# Mutating a minibinder against a Thalassobacillus DUF6933 protein

The starting design was an 82-residue minibinder modelled against a DUF6933 domain-containing protein from Thalassobacillus.

Target sequence: MMQIGVTAKMAKELKKEVQPADAVDGPRIYQWHMNFFTIQRRKCILLMNDETGLNLTLFGLKQEQFKNMDQVIMGSLRELLRLLKVDQVIIDDFLEAGQEIVYTKTHDRSVLGMMNEIKLGMEHSLQGLSYDEIDAIEVNEENNRFILSPLKELKPLDTLIAYYNEND

Starting design: MFFFLHLNAFNLKKYYEELLDKVEEYVRVFKENKDKVKLEDVIKLKDDIYEFYAIAINKGLDTKKIEKLIKEIEELIKKIKE

The two are predicted to dock like this:
């Protein structure tokens, strides 16, 4: 099971029930946070793993994608992990957990702070680009190599790999 | 994984449309042979369909057909699991 803590703005866009923050008790590796923002008037989301900082930004979502948020997240997460060349065993673990997704209120200010750092970094790096010039794959690869001081290995990708190496 | 979408295809839109036609054929064959297909293989196809959805969103490709295929594959999985 995957728990996703959603911000107030994200909850307004999400067409799903939002549970209390303590509705699910599970390992931090299966806990995430998600927020909502706009770039050039297009609706975007940012998703971050609580344990590793592994993160995923989705650009230009339409109403049908918000209705299909579970499918959007799981398809995009698989694509990202494959592009980052993450071991298939790790990918399969996340896909298994993501068969059931529960949306809750937020519960981790440190994760929300790191998400804000990623969002600010994107706003700076995407300045001056037209929307058609944004390469979602390149942005997401760069975001997972961004230095975030709270992370055990500083970078989300390195922290993800270290987590699974330690836990085999 | 049954299918790959080659992101560097010269005509990405045409290649995507051809790939979806093949995926639709596999979904139809799986639905017609529900008693013979392994749930494992249906789940692998579902995971491919979800990834193609994400790629279509990122590349601004039409999502109506892939969204229909999502509903079909999820319904099939539900019926197999009873």
């Amino acid at each position: 099971m995957m728990q996703i803590g959603v911000t107030a703005k994200m909850a307004k866009e999400l067409k799903k029930e939002v549970q209390p923050a303590d509705a699910v008790d599970g390992p931090r590796i299966y806990q995430w946070h998600m927020n909502f923002f706009t770039i050039q008037r297009r609706k975007c989301i940012l998703l971050m793993n609580d344990e590793t900082g592994l993160n995923l930004t989705l650009f230009g979502l339409k109403q049908e994608q918000f209705k299909n948020m579970d499918q959007v997240i799981m398809g995009s997460l698989r694509e990202l992990l494959r592009l980052l060349k993450v071991d298939q065993v790790i990918i399969d673990d996340f896909l298994e957990a993501g068969q059931e997704i529960v949306y809750t209120k937020t519960h981790d200010r440190s994760v929300l702070g790191m998400m804000n750092e990623i969002k600010l970094g994107m706003e700076h790096s995407l300045q001056g680009l037209s929307y058609d010039e944004i390469d979602a794959i390149e942005v997401n690869e760069e975001n997972n190599r961004f230095i975030l001081s709270p992370l055990k290995e500083l970078k989300p990708l390195d922290t993800l790999i270290a987590y699974y190496n330690e836990n085999d | 994984m049954f299918f790959f979408l080659h992101l560097n295809a010269f005509n990405l839109k045409k290649y995507y449309e051809e790939l979806l036609d093949k995926v639709e054929e596999y979904v139809r064959v799986f639905k017609e042979n529900k008693d013979k297909v392994k749930l494992e293989d249906v789940i692998k196809l579902k995971d491919d369909i979800y990834e193609f959805y994400a790629i279509a969103i990122n590349k601004g490709l039409d999502t109506k057909k892939i969204e229909k295929l999502i509903k079909e594959i999820e319904e099939l999985i539900k019926k197999i699991k009873e």

All structures and outcomes here were computed, and none was confirmed by experiment.

The binder laid its second helix along a mostly helical stretch of the target. Binder D48 and E51 formed salt bridges with target R78, and E51 also reached target R82. Binder Y50, Y53, A54 and I57 covered a patch from target Q65 to S76, while the third helix added contacts with target E64, Q65 and Q71. Each mutant was made from the running best and compared with it.

## 1. Y53I

Binder Y53, in helix 2, hydrogen-bonded to target Q65 and N68 and lay against N68, Q71 and V72. It would seem from the prediction that Y53I left affinity far lower, so the starting design stayed. The mutant could not be placed reliably. Isoleucine probably replaced neither the ring's broad surface nor its hydroxyl.

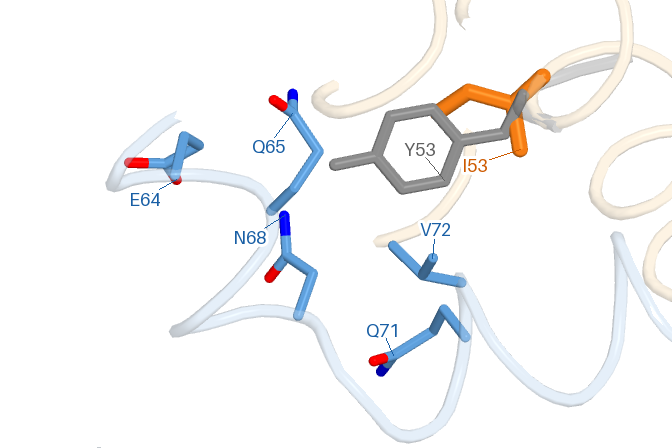
Y53I laid onto the earlier design's pose, with the old side chain in gray, the new one in orange and target E64, Q65, N68, Q71 and V72 in blue. In every panel, a dashed line is a polar contact in that particular model; the text goes by what most predictions agree on, which may be fewer bonds.

## 2. D47F

Binder D47, in helix 2, rested against target R78 and made a backbone hydrogen bond to it. The predicted change in binding for D47F was a large increase, and this mutant became the running best. Phenylalanine touched target M74, L95 and Q99 as well as R78. The ring likely buried a partly nonpolar patch that the short, charged aspartate had left uncovered.

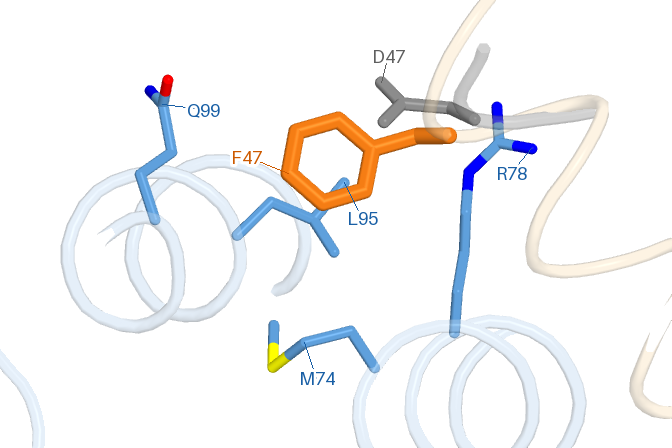
D47F with target M74, R78, L95 and Q99.

## 3. K46E

Binder K46, in helix 2, only grazed target Q99. The K46E mutant's affinity was estimated to be far lower than that of the running best, and it was dropped. Glutamate made no lasting contact with the target. The charge reversal may have mattered, but the contacts did not explain so large a loss.

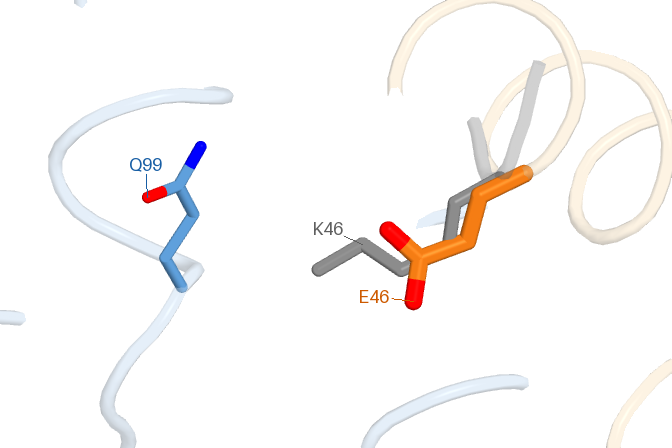
K46E with target Q99.

## 4. E67D

Binder E67, in helix 3, hydrogen-bonded to target Q65 and sat against the like-charged target E64. E67D appeared to leave predicted affinity far lower, and glutamate stayed. No dependable pose emerged. Aspartate kept the charge but was one carbon shorter, so the reach to target Q65 may have been what counted.

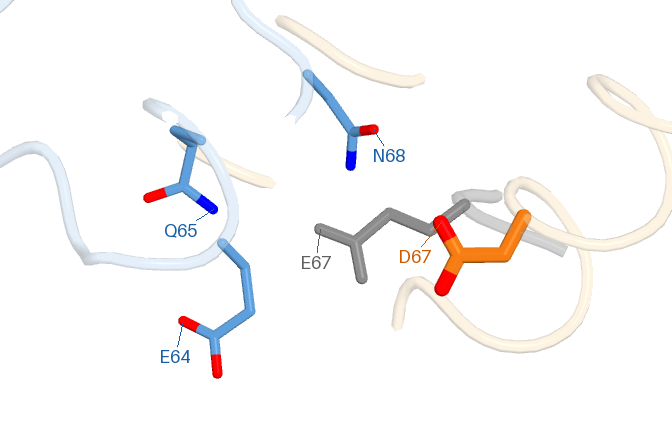
E67D with target E64, Q65 and N68.

## 5. D48P

Binder D48, in helix 2, formed a salt bridge with target R78. For D48P, the computed effect on binding was a large decrease, and the mutant was discarded. Its position on the target was uncertain. Proline removed the charge needed for the bridge and, lacking a backbone amide hydrogen, may also have disrupted the helix.

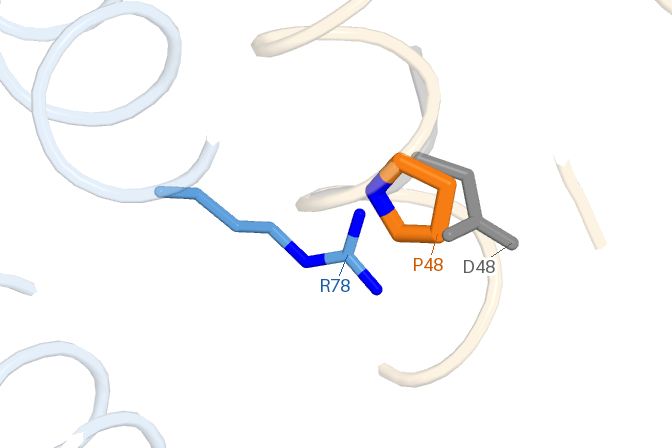
D48P with target R78.

## 6. N58Y

Binder N58, in helix 2, hydrogen-bonded to target E79. The estimated affinity of N58Y was below that of the running best, so asparagine stayed. Tyrosine leaned on target A136 and no longer bonded to E79. The bulky ring's new contact apparently did not repay the loss of a compact polar side chain.

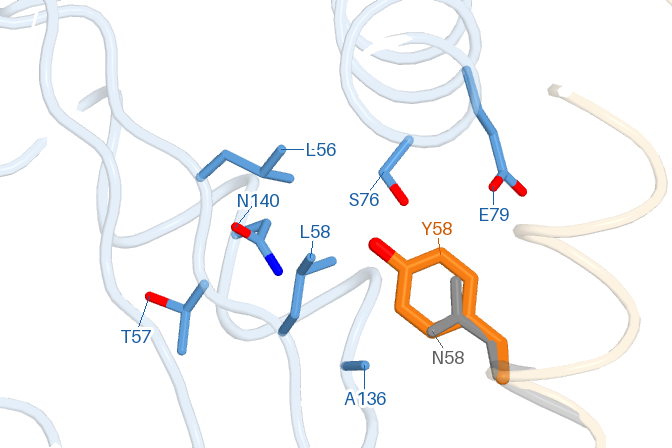
N58Y with target L56, T57, L58, S76, E79, A136 and N140.

## 7. D48N

This mutation swapped binder D48, the salt-bridge partner of target R78, for its neutral amide. D48N seemed to leave modelled affinity far lower and was not kept. Asparagine only brushed target R78, although binder E51 gained packing against target R82. Because asparagine is close to aspartate in size and shape, the loss pointed to the negative charge.

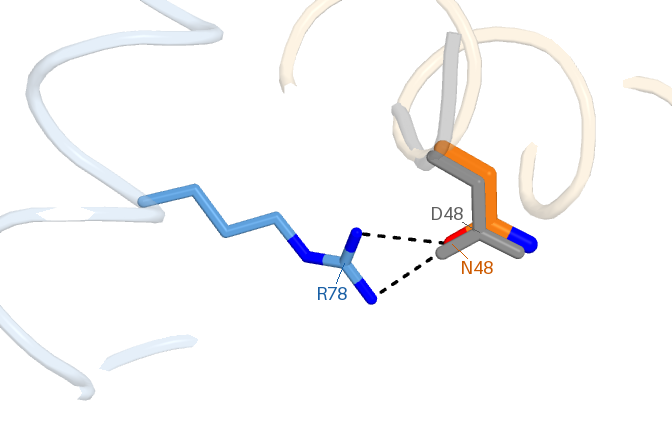
D48N with target R78.

## 8. D48V

Here a branched, nonpolar side chain replaced binder D48 opposite target R78. The predicted result of D48V was a steep drop in binding, and aspartate stayed.

Valine scarcely reached target R78. Binder F47 also lost its packing with that arginine, and binder E67 lost its hydrogen bond to target Q65, while binder F2 picked up target L83. The missing charge, shared with the proline and asparagine mutants, was the likeliest cause.

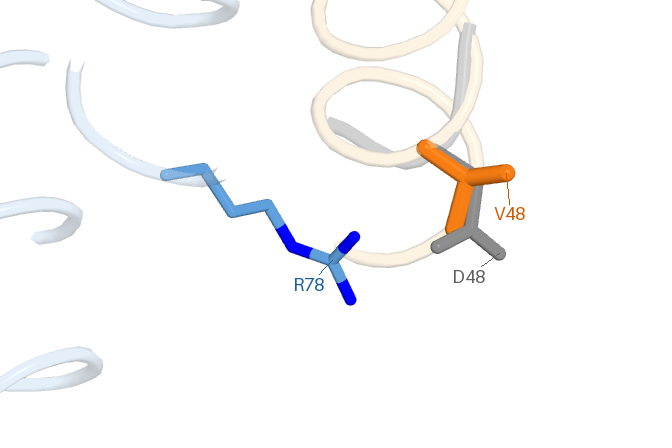
D48V with target R78.

## 9. E51L

Binder E51, in helix 2, formed salt bridges with target R78 and R82 and lay against E79. The E51L mutant's affinity was estimated to be far below that of the running best, and it was set aside. The complex had no trustworthy arrangement. Leucine suits a helix, but presumably offered the arginines nothing to replace the carboxylate.

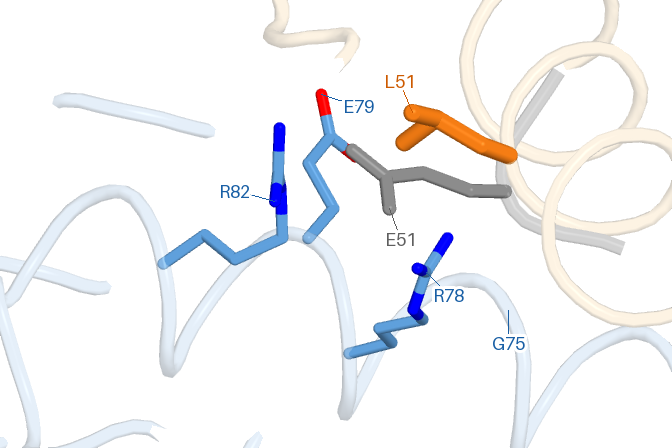
E51L laid onto the earlier design's pose, with target G75, R78, E79 and R82.

## 10. I55R

Binder I55, in helix 2, had only skimmed target E79 since D47F was adopted. It would seem that I55R left predicted affinity lower, so isoleucine stayed.

Arginine settled against target E79 and formed a salt bridge with it. However, binder N58 lost its hydrogen bond to that glutamate, and binder E51 now lay close to its like charge. These side effects may have outweighed the new bridge.

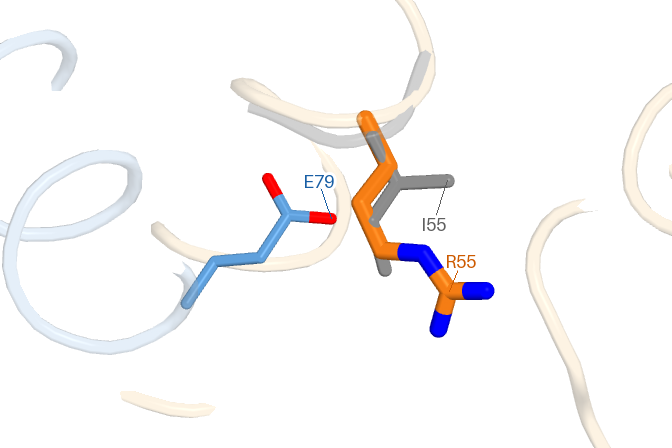
I55R with target E79.

## 11. Y50R

Binder Y50, in helix 2, lay across target Q71 and M74 in the running best. The computed change in binding for Y50R was a large decrease, and the mutation was dropped. No reliable binding mode was found. A flexible, charged chain was probably a poor substitute for a flat ring beside methionine.

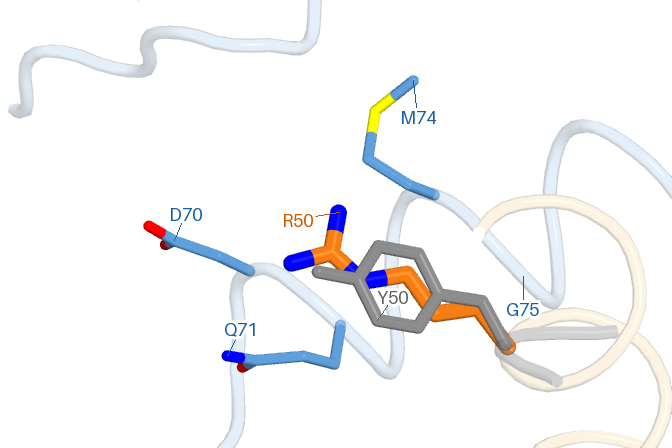
Y50R laid onto the earlier design's pose, with target D70, Q71, M74 and G75.

## 12. Y50T

This mutation exchanged the same binder ring, over target Q71 and M74, for a small, uncharged side chain. The Y50T mutant's estimated affinity fell far short of the running best's, and tyrosine stayed. Its placement was also unresolved. With both long and short replacements faring badly, the aromatic surface seemed to be what mattered.

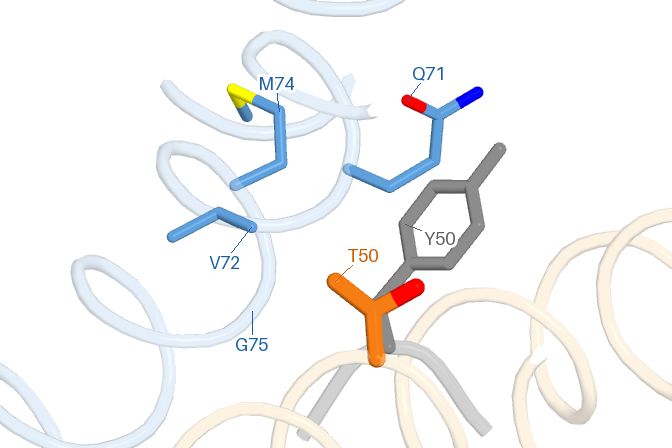
Y50T laid onto the earlier design's pose, with target Q71, V72, M74 and G75.

## 13. F3E

Binder F3, in the N-terminal loop, had no consistent contact with the target. F3E appeared to leave predicted affinity higher, and F3E/D47F became the running best. Glutamate made no stable contact either, so the interface did not explain the gain. A polar residue may simply have suited this otherwise hydrophobic tail.

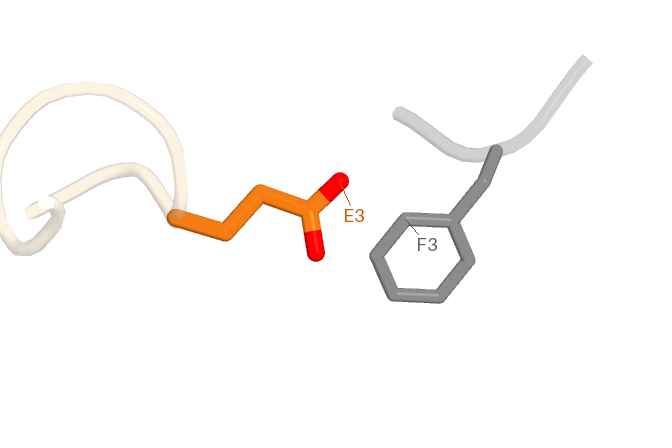
F3E with the old binder laid onto the new pose and no target residue close enough to be drawn.

## 14. N58K

In the new running best, binder N58 made only glancing contact with target F59, E79 and A136. For N58K, the prediction was a large decrease in binding, and asparagine was retained. Lysine formed a salt bridge with target E79 and rested against A136 and I137. These added contacts did not account for the loss, though with N58Y the result suggested that larger side chains fitted poorly here.

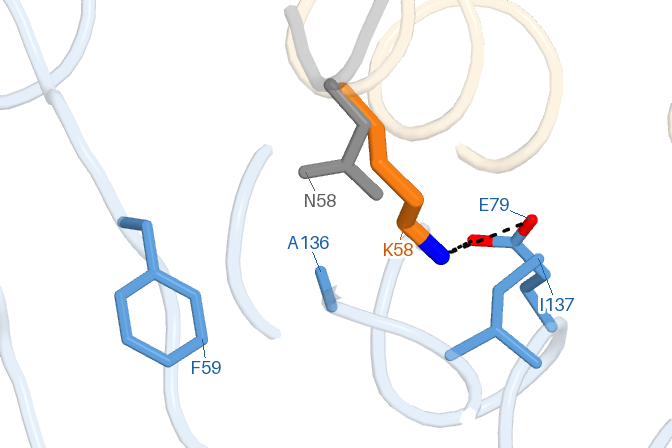
N58K with target F59, E79, A136 and I137.

## 15. I70A

Binder I70, in helix 3, pressed against target Q71. The I70A mutant's affinity was estimated to be much lower than that of the running best, and it was discarded. Alanine had no persistent contact with the target. The shorter side chain probably left a gap beside Q71, which binder Y50 and Y53 also touched.

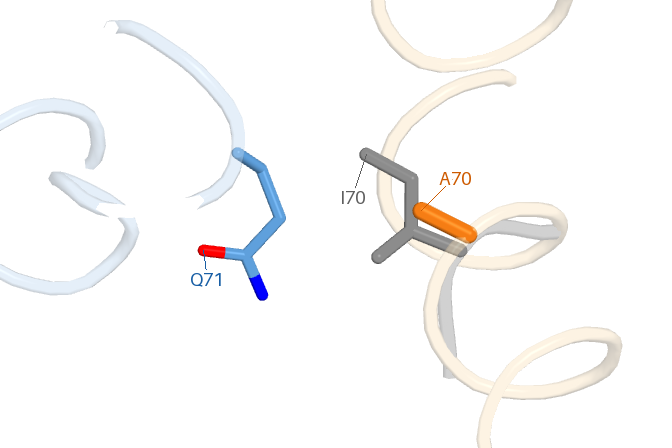
I70A with target Q71.

## 16. A54Y

Binder A54, in helix 2, sat against target G75 and S76. A54Y seemed to leave computed affinity far lower, and alanine stayed. The mutant could not be positioned with confidence. Alanine facing glycine lets helices approach closely, and tyrosine was likely too large for that space.

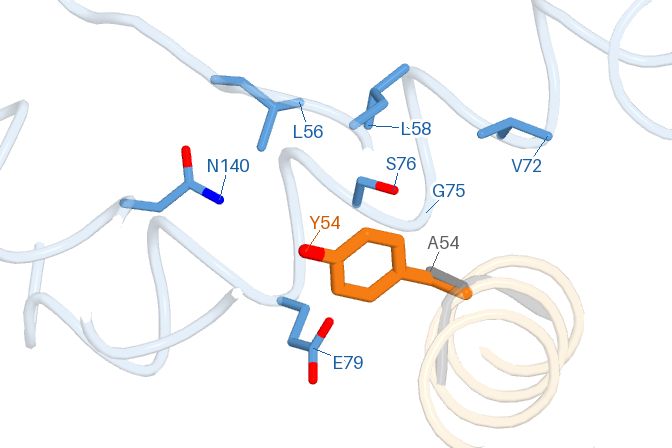
A54Y laid onto the earlier design's pose, with target L56, L58, V72, G75, S76, E79 and N140.

## 17. K46Q

This mutation neutralized binder K46, which lightly touched target Q99. The predicted change in binding for K46Q was a decrease, and lysine was kept. Glutamine held no regular contact with the target. The loss was milder than with K46E, consistent with a preference for positive charge here, although the contacts showed no acidic partner.

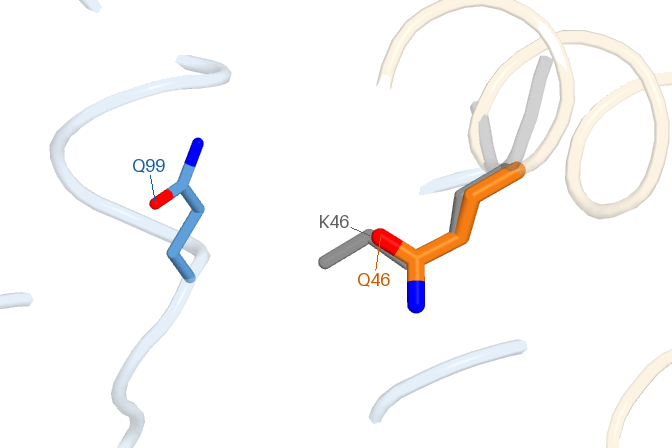
K46Q with target Q99.

## The final design

The overall best was F3E/D47F. It had a confidently modelled interface and was predicted to bind far better than the starting design.

Final design: MFEFLHLNAFNLKKYYEELLDKVEEYVRVFKENKDKVKLEDVIKLKFDIYEFYAIAINKGLDTKKIEKLIKEIEELIKKIKE

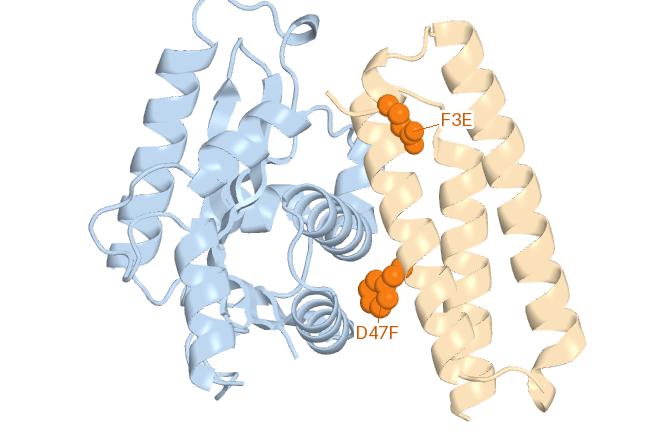
The whole final complex, with the target in pale blue, the binder in pale orange and the side chains changed by F3E/D47F as orange spheres.

## What this target wants from a binder

The predictions favored an interface carried by binder helix 2. Phenylalanine at position 47 covered target M74, R78, L95 and Q99. Beside it, acidic side chains were preferred at position 48, for target R78, and at position 51, for target R78 and R82. Further along, the favored residues were tyrosines at 50 and 53 around target Q71, and a small alanine at 54 against target G75 and S76.

From binder helix 3, the predictions favored the full length of E67 for reaching target Q65 and the nonpolar bulk of I70 against target Q71. They also preferred lysine at binder position 46 and glutamate at position 3, for reasons the contacts left open.

The changes to avoid, by these predictions, were removing the acids at 48 and 51, replacing the rings at 50 and 53, shortening 67 or 70, and enlarging 54 or 58. Positive charges facing target E79 were also disfavored: at both 55 and 58, a new salt bridge came with lower predicted affinity.